# Editing a nanobody against a DUF2007 domain-containing protein

Target, from Pseudomonadota: MKIVYRAENIIDANLVKGALEIEGITAFVSGEYLTGAAGELPCWNLVAVMVADHDVERAAPIAGRIDLALREQRAQNDGLAGEALPA

Starting nanobody: QVQLQESGGGLVQAGGSLRLSCAASGSISSNYIAGWYRQAPGKQREFVAISFGRITLYAGSVKGRFTISRDNAKNTVYLQMNSLEPEDTAVYYCNVIDRGVDYWGQGTQVTVSA

Predicted starting complex, target first:
Amino acid sequence: MKIVYRAENIIDANLVKGALEIEGITAFVSGEYLTGAAGELPCWNLVAVMVADHDVERAAPIAGRIDLALREQRAQNDGLAGEALPA
Amino acid sequence: QVQLQESGGGLVQAGGSLRLSCAASGSISSNYIAGWYRQAPGKQREFVAISFGRITLYAGSVKGRFTISRDNAKNTVYLQMNSLEPEDTAVYYCNVIDRGVDYWGQGTQVTVSA
């Protein structure tokens, strides 16, 4: 199992998982209980989306596309928006 | 194999509307991720809109003005662009991910004049 996405929250993780599963890639969300316990503190990503090792190359670009979309939609203040488009 | 062809770009005055089309040729499934991206000269390509399952997400700068949609009978993805601004000037690229394979169109130019 390898991590293909480190989510800021469980909702984002499940959106990425859903997109992967639409594409026929089985994905798992880990760390969801730790996110609740950590509260709102800025922790290094405690929620992750994981896939089998053989799925990583197909899954990573998909996860990147959904991550970009989530970041860009969430950015209501242009000063908080990341500007880099992942490759 | 899937090939994507964008159309519908052109010159439009600020406040105007355009509808971009992205026709998929070849064998495409009913379950794919569709998106639109754009690149202005001298800038990095940026996200515009994405659709997967029943989810649609938009860049904050276009939310409320642009709408992604698709017509599965025609295997075509659309981007309806309303209230266009000069900052929307870019080459617009269609993206489809189908059965884990990433496809891109060649792009269509959208120019918005003041």
């Amino acid at each position: 199992m390898k991590i293909v996405y480190r989510a800021e929250n469980i909702i984002d993780a499940n959106l990425v998982k859903g997109a992967l599963e639409i594409e026929g890639i089985t994905a798992f969300v880990s760390g969801e209980y730790l996110t609740g316990a950590a509260g709102e503190l800025p922790c290094w990503n405690l929620v992750a989306v994981m896939v089998a090792d053989h799925d990583v190359e197909r899954a990573a670009p998909i996860a990147g596309r959904i991550d970009l979309a989530l970041r860009e939609q969430r950015a209501q203040n242009d000063g908080l928006a990341g500007e880099a488009l992942p490759a | 194999q899937v090939q994507l062809q964008e159309s519908g770009g052109g010159l439009v005055q600020a406040g105007g509307s355009l509808r971009l089309s992205c026709a998929a040729s070849g064998s495409i499934s009913s379950n794919y991720i569709a998106g639109w991206y754009r690149q202005a000269p001298g800038k990095q390509r940026e996200f515009v809109a994405i659709s997967f399952g029943r989810i649609t997400l938009y860049a904050g700068s276009v939310k409320g003005r642009f709408t992604i949609s698709r017509d599965n009978a025609k295997n075509t993805v659309y981007l309806q662009m309303n209230s266009l601004e000069p900052e929307d000037t870019a080459v617009y690229y269609c993206n489809v991910i189908d059965r884990g394979v990433d496809y891109w169109g060649q792009g269509t130019q959208v120019t918005v004049s003041a």

The site is largely helical. Target Leu15, Ala19, Ile22, Ile62, Ile66, Ala69 and Leu70 offer nonpolar surface, while Glu23, Arg65, Glu72 and Gln73 offer polar groups. The nanobody meets it with its framework and three binding loops, CDR1 to CDR3. Numbering is sequential along each chain and follows no antibody scheme.

All structures and binding effects here are computed, not measured. Each mutant is made from the best design so far, the incumbent, and compared with it.

## Glycine 100 to leucine, aspartate 102 to glutamine

Is this CDR3 mutant a predicted improvement or a regression?

Result: A large regression.

In the incumbent, the Gly100 backbone hydrogen-bonds to target Glu23, and Asp102 forms a salt bridge with target Arg65. The mutant has no reliable pose. Added bulk at 100, lost charge at 102, or both could be responsible.

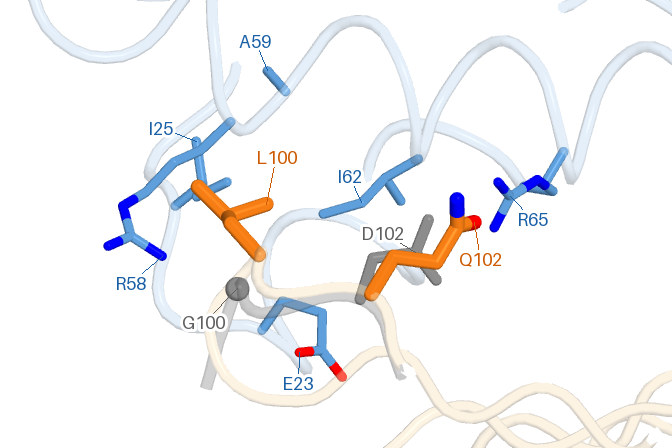
Leu100 and Gln102 overlaid on the earlier pose near target Glu23 and Arg65, with old side chains gray, new ones orange and target residues blue. Here and below, any dashes link polar atoms that lie close in one sampled model; a bond that most other predictions lack is treated as absent in the text.

## Leucine 57 to aspartate, asparagine 95 to glutamine

How does predicted affinity respond to this pair?

Result: It falls sharply.

Leu57 in CDR2 lies against target Ala69, Leu70 and Gln73, and Asn95 in CDR3 hydrogen-bonds to target Arg65. The mutant cannot be placed with confidence. A charge on a mostly nonpolar patch and a lengthened hydrogen-bonding side chain are both plausible costs.

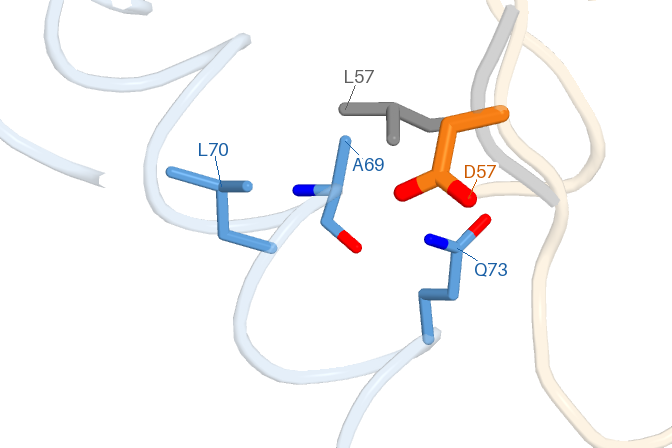
Leucine 57 to aspartate, overlaid on the earlier pose beside target Ala69, Leu70 and Gln73.

## Isoleucine 97 to leucine, aspartate 102 to glutamate

Do these CDR3 edits weaken the modelled interaction?

Result: Yes, they weaken it.

Residue 97 trades contact with target Glu23 for target Ile62. Glu102 keeps the salt bridge to target Arg65, but the binder's Asn95 loses its hydrogen bond to that arginine. Even conservative edits appear able to disturb this arrangement.

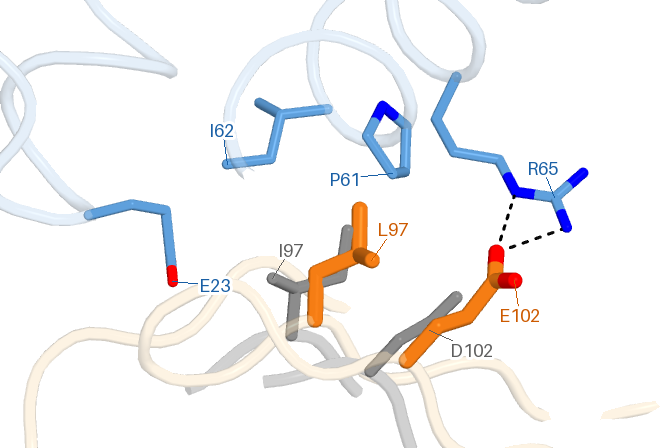
Leu97 and Glu102 with target Glu23, Ile62 and Arg65.

## Phenylalanine 52 to isoleucine

Is this CDR2 mutant predicted to bind better or worse?

Result: Worse.

Phe52 covers target Ala19, Ile22 and Ile66. Isoleucine gives up Ile22 and reaches Leu15 instead, while the binder's Asp98 gains a backbone hydrogen bond to target Glu23. The broad ring probably fills this hydrophobic patch better than a branched chain.

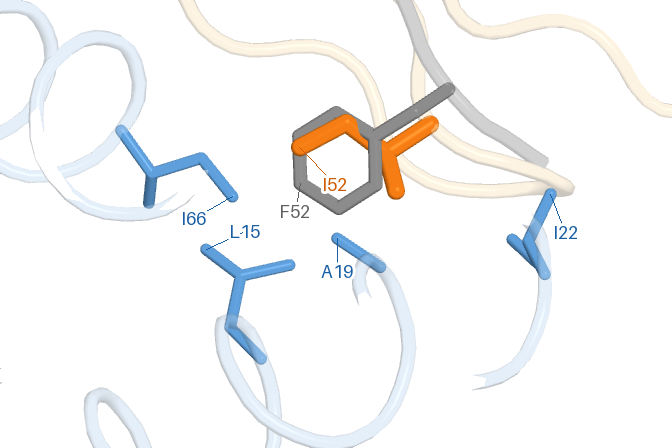
Phenylalanine 52 to isoleucine, with target Leu15, Ala19, Ile22 and Ile66.

## Asparagine 31 to aspartate, isoleucine 55 to threonine

What happens to predicted affinity with these two edits?

Result: It rises, and this mutant becomes the incumbent.

In CDR1, Asn31 only grazes target Ile22 and Glu23, whereas Asp31 rests against Ile22. In CDR2, the smaller, more polar Thr55 retains isoleucine's contact with target Leu15. The binder's Asp98 also gains a backbone hydrogen bond to Glu23. This mutant alone cannot tell us which edit helps.

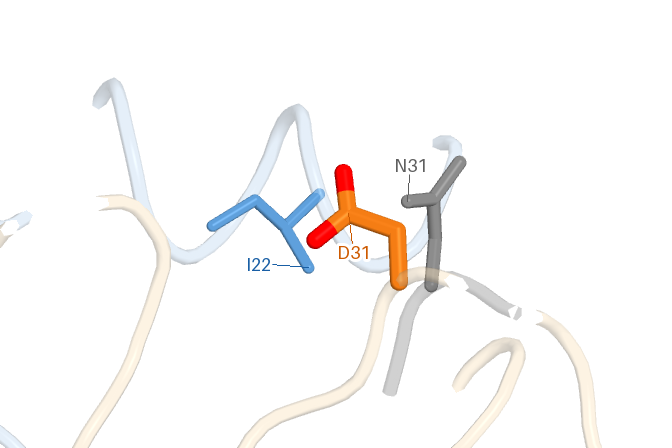
Asparagine 31 to aspartate, beside target Ile22.

## Aspartate 31 to asparagine

Does reversing this CDR1 edit weaken predicted binding?

Result: No, it is essentially unaffected.

Asn31 also lies against target Ile22, although framework Phe47 loses contact with target Leu68. The charge at 31 seems dispensable, which points to Thr55 as the likelier source of the previous gain. The incumbent keeps Asp31 and Thr55.

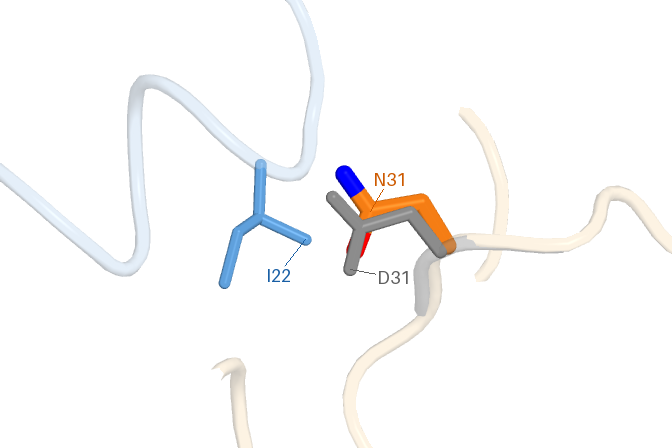
Aspartate 31 to asparagine, beside target Ile22.

## Isoleucine 33 to tyrosine, aspartate 98 to glutamate

In modelled binding, is this pair an improvement or a regression?

Result: A severe regression.

Ile33 in CDR1 touches target Ala19 and Glu23, and its backbone bonds to Glu23, as does that of Asp98 in CDR3. No dependable pose emerges for the mutant. Tyrosine may be too large, or the longer acid may repel Glu23.

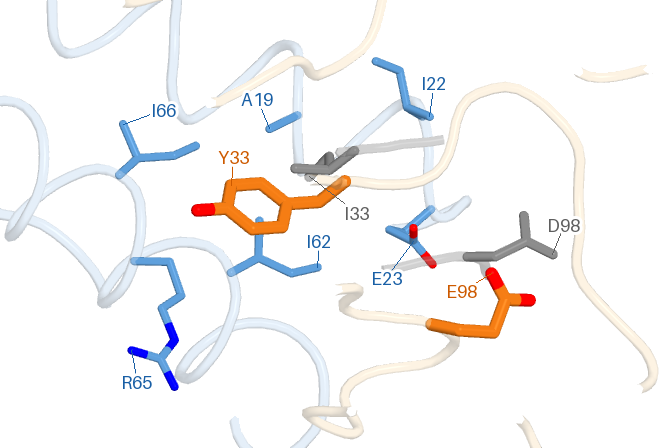
Tyr33 and Glu98, with target Ala19, Ile22 and Glu23.

## Threonine 56 to glutamate, aspartate 98 to serine

How do these edits change predicted affinity?

Result: It holds steady, and the incumbent stays.

Thr56 in CDR2 has no lasting target contact, and Glu56 merely brushes target Gln73. Ser98 in CDR3 loses the backbone hydrogen bond to target Glu23, and the binder's Ile33 loses its own. The contacts do not explain why these losses are tolerated.

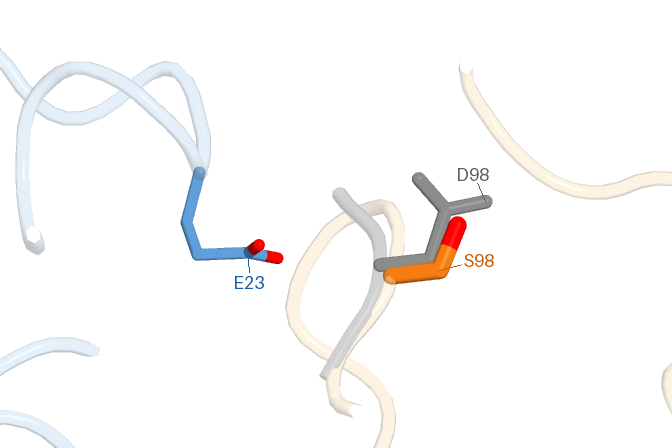
Aspartate 98 to serine, near target Glu23.

## Tyrosine 32 to phenylalanine, isoleucine 97 to arginine

Does this pair loosen the predicted interaction?

Result: Yes, greatly.

Tyr32 in CDR1 only skims target Ile22 and Glu23, but Ile97 in the incumbent's CDR3 nestles among target Glu23, Ile62 and Arg65. The mutant's placement is unresolved. Arginine might crowd this space and repel Arg65, though the pair does not isolate it.

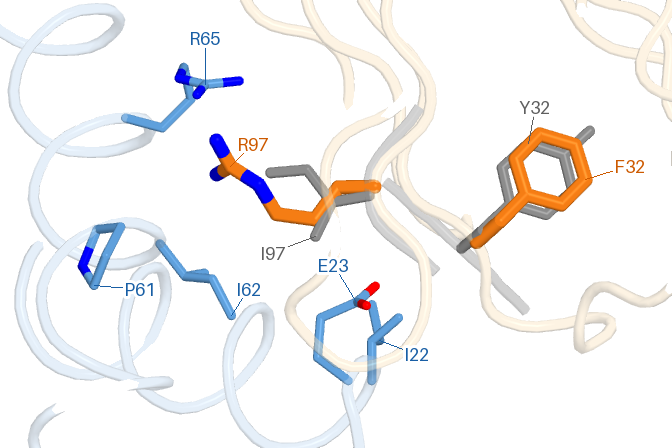
Arg97 and Phe32 overlaid on the earlier pose, with target Ile22, Glu23, Ile62 and Arg65.

## Tyrosine 32 to phenylalanine, tyrosine 58 to asparagine

Is this mutant predicted to gain or lose against the incumbent?

Result: Neither; it performs on par and is not kept.

Phe32 stays at the fringe of target Ile22 and Glu23. Residue 58 in CDR2 bonds to target Gln73 through its backbone, which asparagine preserves. With Phe32 tolerated here, Arg97 becomes the likelier cause of the previous loss.

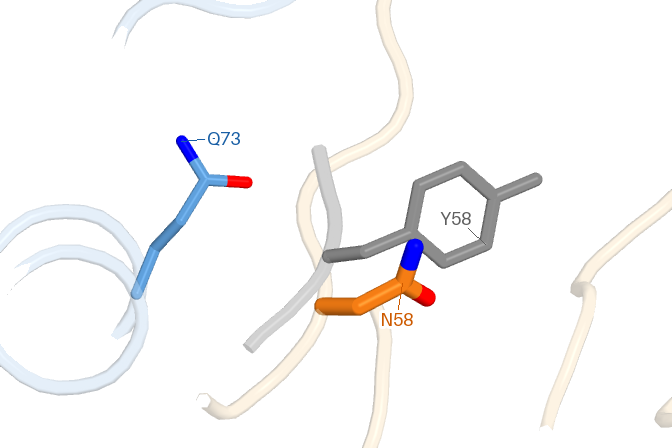
Binder tyrosine 58 to asparagine, beside target Gln73.

## Glycine 53 to glutamine

Which way does this CDR2 edit move predicted affinity?

Result: It falls.

Gly53 hardly meets target Ile22, while glutamine lies against both Gly18 and Ile22. The binder's Ile33 also gains Ile22, but Phe52 loses it, and framework Tyr37 loses target Arg65. The new side chain seems to displace more useful packing than it adds.

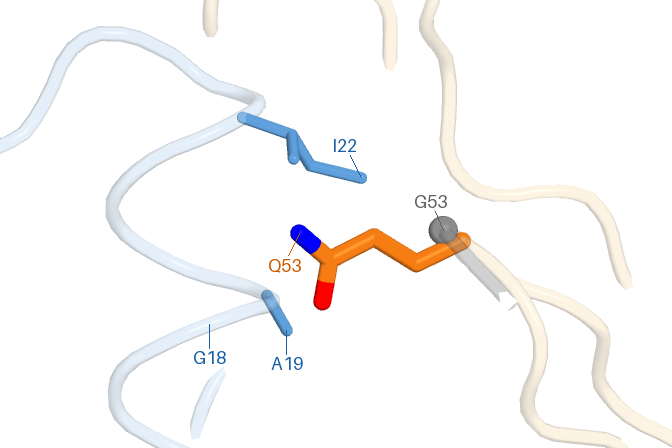
Glycine 53 to glutamine, with target Gly18, Ala19 and Ile22.

## Tyrosine 32 to serine

Does this CDR1 edit weaken the computed interaction?

Result: Yes, it does.

Serine, like tyrosine, scarcely contacts target Ile22 and Glu23. However, the binder's Asp31 loses Ile22, and Ile33 and Asp98 lose their backbone bonds to Glu23. Since phenylalanine is tolerated, an aromatic ring here may brace the neighboring loops.

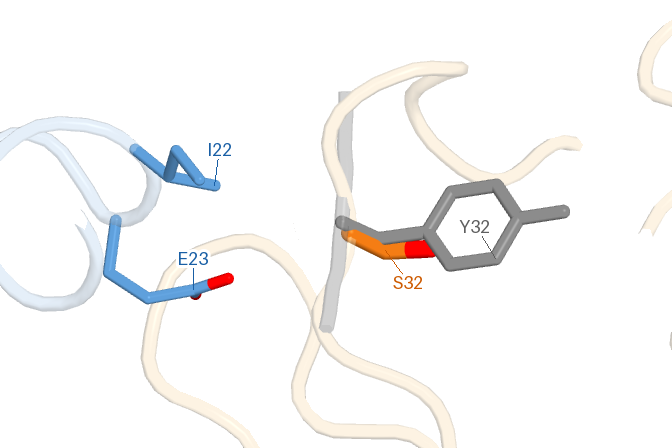
Tyrosine 32 to serine, near target Ile22 and Glu23.

## Asparagine 95 to methionine

Is this CDR3 edit an improvement or a regression in predicted binding?

Result: A regression.

Methionine replaces the hydrogen bond to target Arg65 with simple packing. Framework Tyr37 also loses Arg65, and Phe47 loses target Leu68. A short polar side chain appears to suit the arginine better than a long nonpolar one.

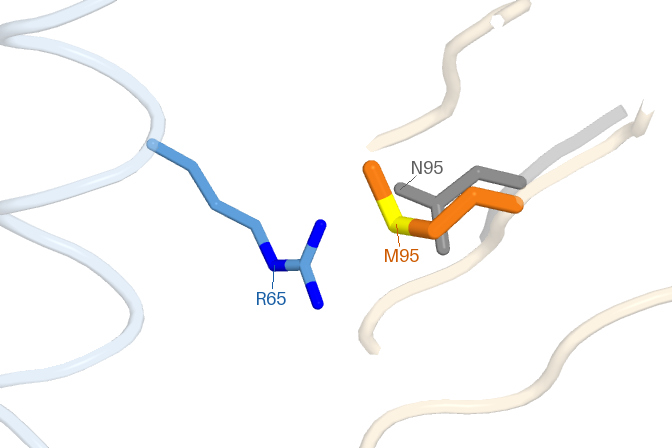
Asparagine 95 to methionine, beside target Arg65.

## Leucine 57 to phenylalanine

What does this CDR2 edit do to predicted affinity?

Result: It drops steeply.

Phenylalanine still contacts target Ala69, Leu70 and Gln73. Elsewhere, the binder's Phe52 and Thr55 lose target Leu15, Tyr58 loses its bond to Gln73, and Asp98 comes close to the like-charged target Glu23. The larger ring probably levers the binder out of position.

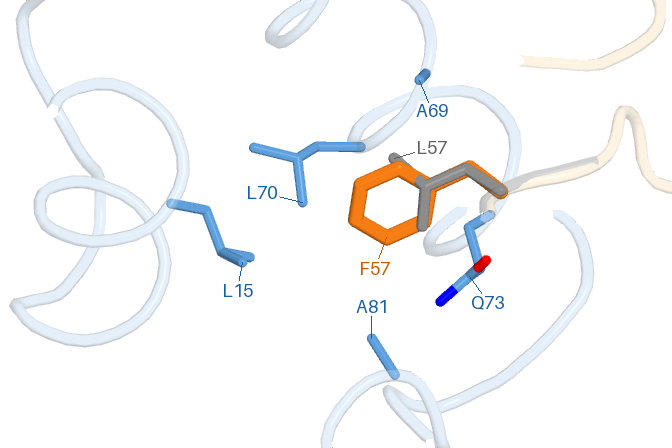
Leucine 57 to phenylalanine, with the old binder overlaid on the new pose near target Leu15, Ala69, Leu70 and Gln73.

## Aspartate 98 to tyrosine, aspartate 102 to glutamine

Do these two CDR3 edits weaken predicted binding?

Result: Yes, by a wide margin.

The incumbent's Asp98 has a backbone bond to target Glu23, and Asp102 pairs with target Arg65. The mutant yields no trustworthy pose. Both mutants with Gln102 behave this way, which suggests the charge matters, but each carries a second edit.

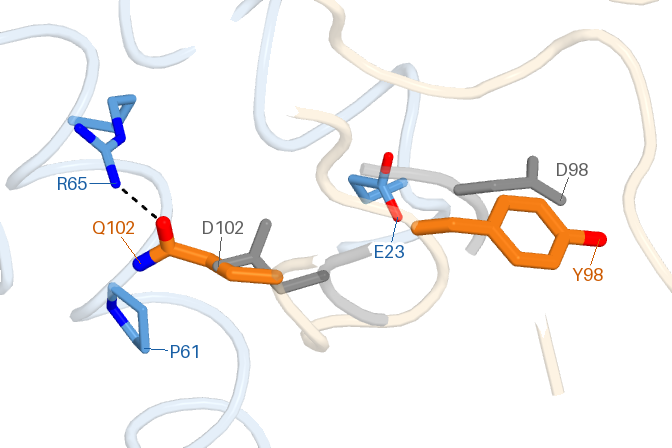
Gln102 and Tyr98, with target Glu23 and Arg65.

## Glycine 100 to alanine

Does this CDR3 mutant come out ahead or behind in modelled binding?

Result: Ahead, and it becomes the incumbent.

Alanine keeps the backbone hydrogen bond to target Glu23 and adds contact with target Arg58. Its methyl group probably fills a small gap and may steady the loop. The earlier leucine may have been too large, although Gln102 confounds that comparison.

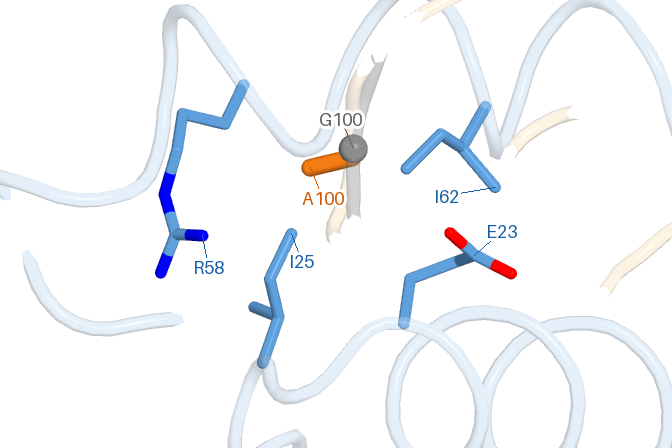
Glycine 100 to alanine, with target Glu23, Ile25, Arg58 and Ile62.

## Phenylalanine 52 to tyrosine, asparagine 95 to tyrosine

How does predicted affinity change with two new tyrosines?

Result: It falls a long way.

In CDR2, Tyr52 hydrogen-bonds to the backbone of target Leu15 and touches Gly18, Ala19 and Ile66, but loses phenylalanine's packing with Leu15 and Ile22. In CDR3, Tyr95 leans on target Arg65 without a hydrogen bond, and framework Tyr37 loses that arginine. Either edit could be costly.

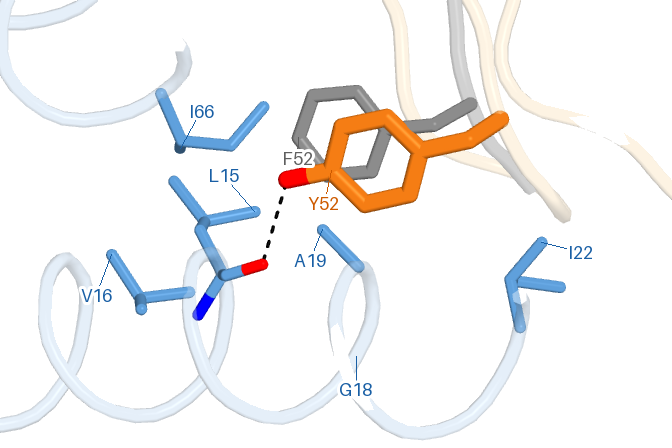
Phenylalanine 52 to tyrosine, with target Leu15, Gly18, Ala19, Ile22 and Ile66.

## Aspartate 98 to valine

Does this CDR3 edit weaken the modelled interaction?

Result: No, it is about the same, and the incumbent stays.

Valine retains the hydrogen bond to target Glu23. That bond comes from the backbone, which probably explains why the acidic side chain is dispensable.

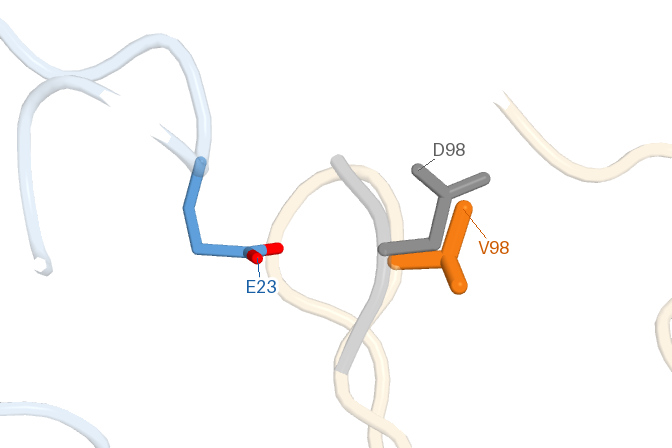
Aspartate 98 to valine, beside target Glu23.

## Asparagine 95 to histidine, aspartate 98 to asparagine

Is this CDR3 pair a predicted improvement or a regression?

Result: A large regression.

His95 touches target Arg65 without asparagine's hydrogen bond, and the binder's Tyr37 and Ile97 both lose Arg65. Asn98 loses the backbone bond to target Glu23. Because position 98 tolerates serine and valine, histidine is the likelier cause.

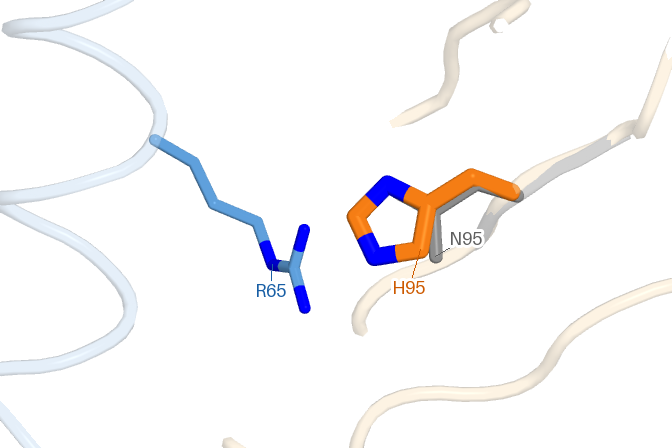
Asparagine 95 to histidine, beside target Arg65.

## The best design

Final nanobody: QVQLQESGGGLVQAGGSLRLSCAASGSISSDYIAGWYRQAPGKQREFVAISFGRTTLYAGSVKGRFTISRDNAKNTVYLQMNSLEPEDTAVYYCNVIDRAVDYWGQGTQVTVSA

It carries three edits: asparagine 31 to aspartate, isoleucine 55 to threonine and glycine 100 to alanine. It is predicted to bind far better than the starting design, with moderate confidence in the modelled interface.

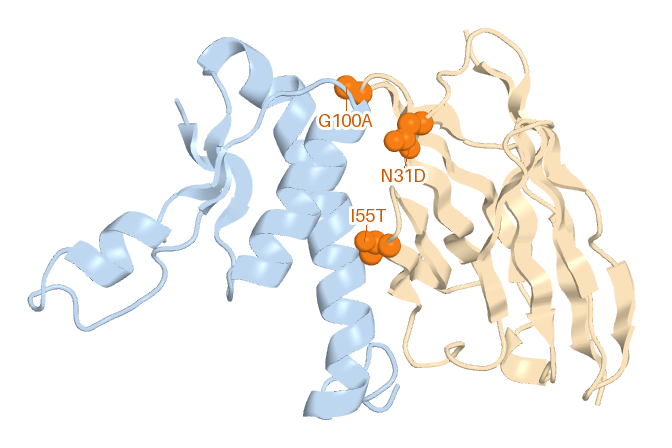
The whole final complex, target pale blue and binder pale orange, with side chains that differ from the start as orange spheres.

## What this target wants from a binder

The predictions favor closely fitted hydrophobic packing: binder Phe52 over target Leu15, Ala19, Ile22 and Ile66, and binder Leu57 against target Ala69, Leu70 and Gln73. Small side chains suit the neighboring positions, with glycine at 53 and threonine at 55.

Around target Arg65, they favor a short hydrogen-bonding asparagine at 95, a nonpolar isoleucine at 97 and a negative aspartate at 102, though the last two are tested only in paired edits. Target Glu23 is held by the backbones of binder residues 33, 98, 99 and 100, with alanine preferred at 100 and an aromatic ring at 32 apparently giving support.

Binder positions 31, 56, 58 and 98 accept some variation. The predictions argue against added bulk at 53, 57 or 95, loss of the ring at 32 or 52, and edits that disturb the contacts around target Arg65.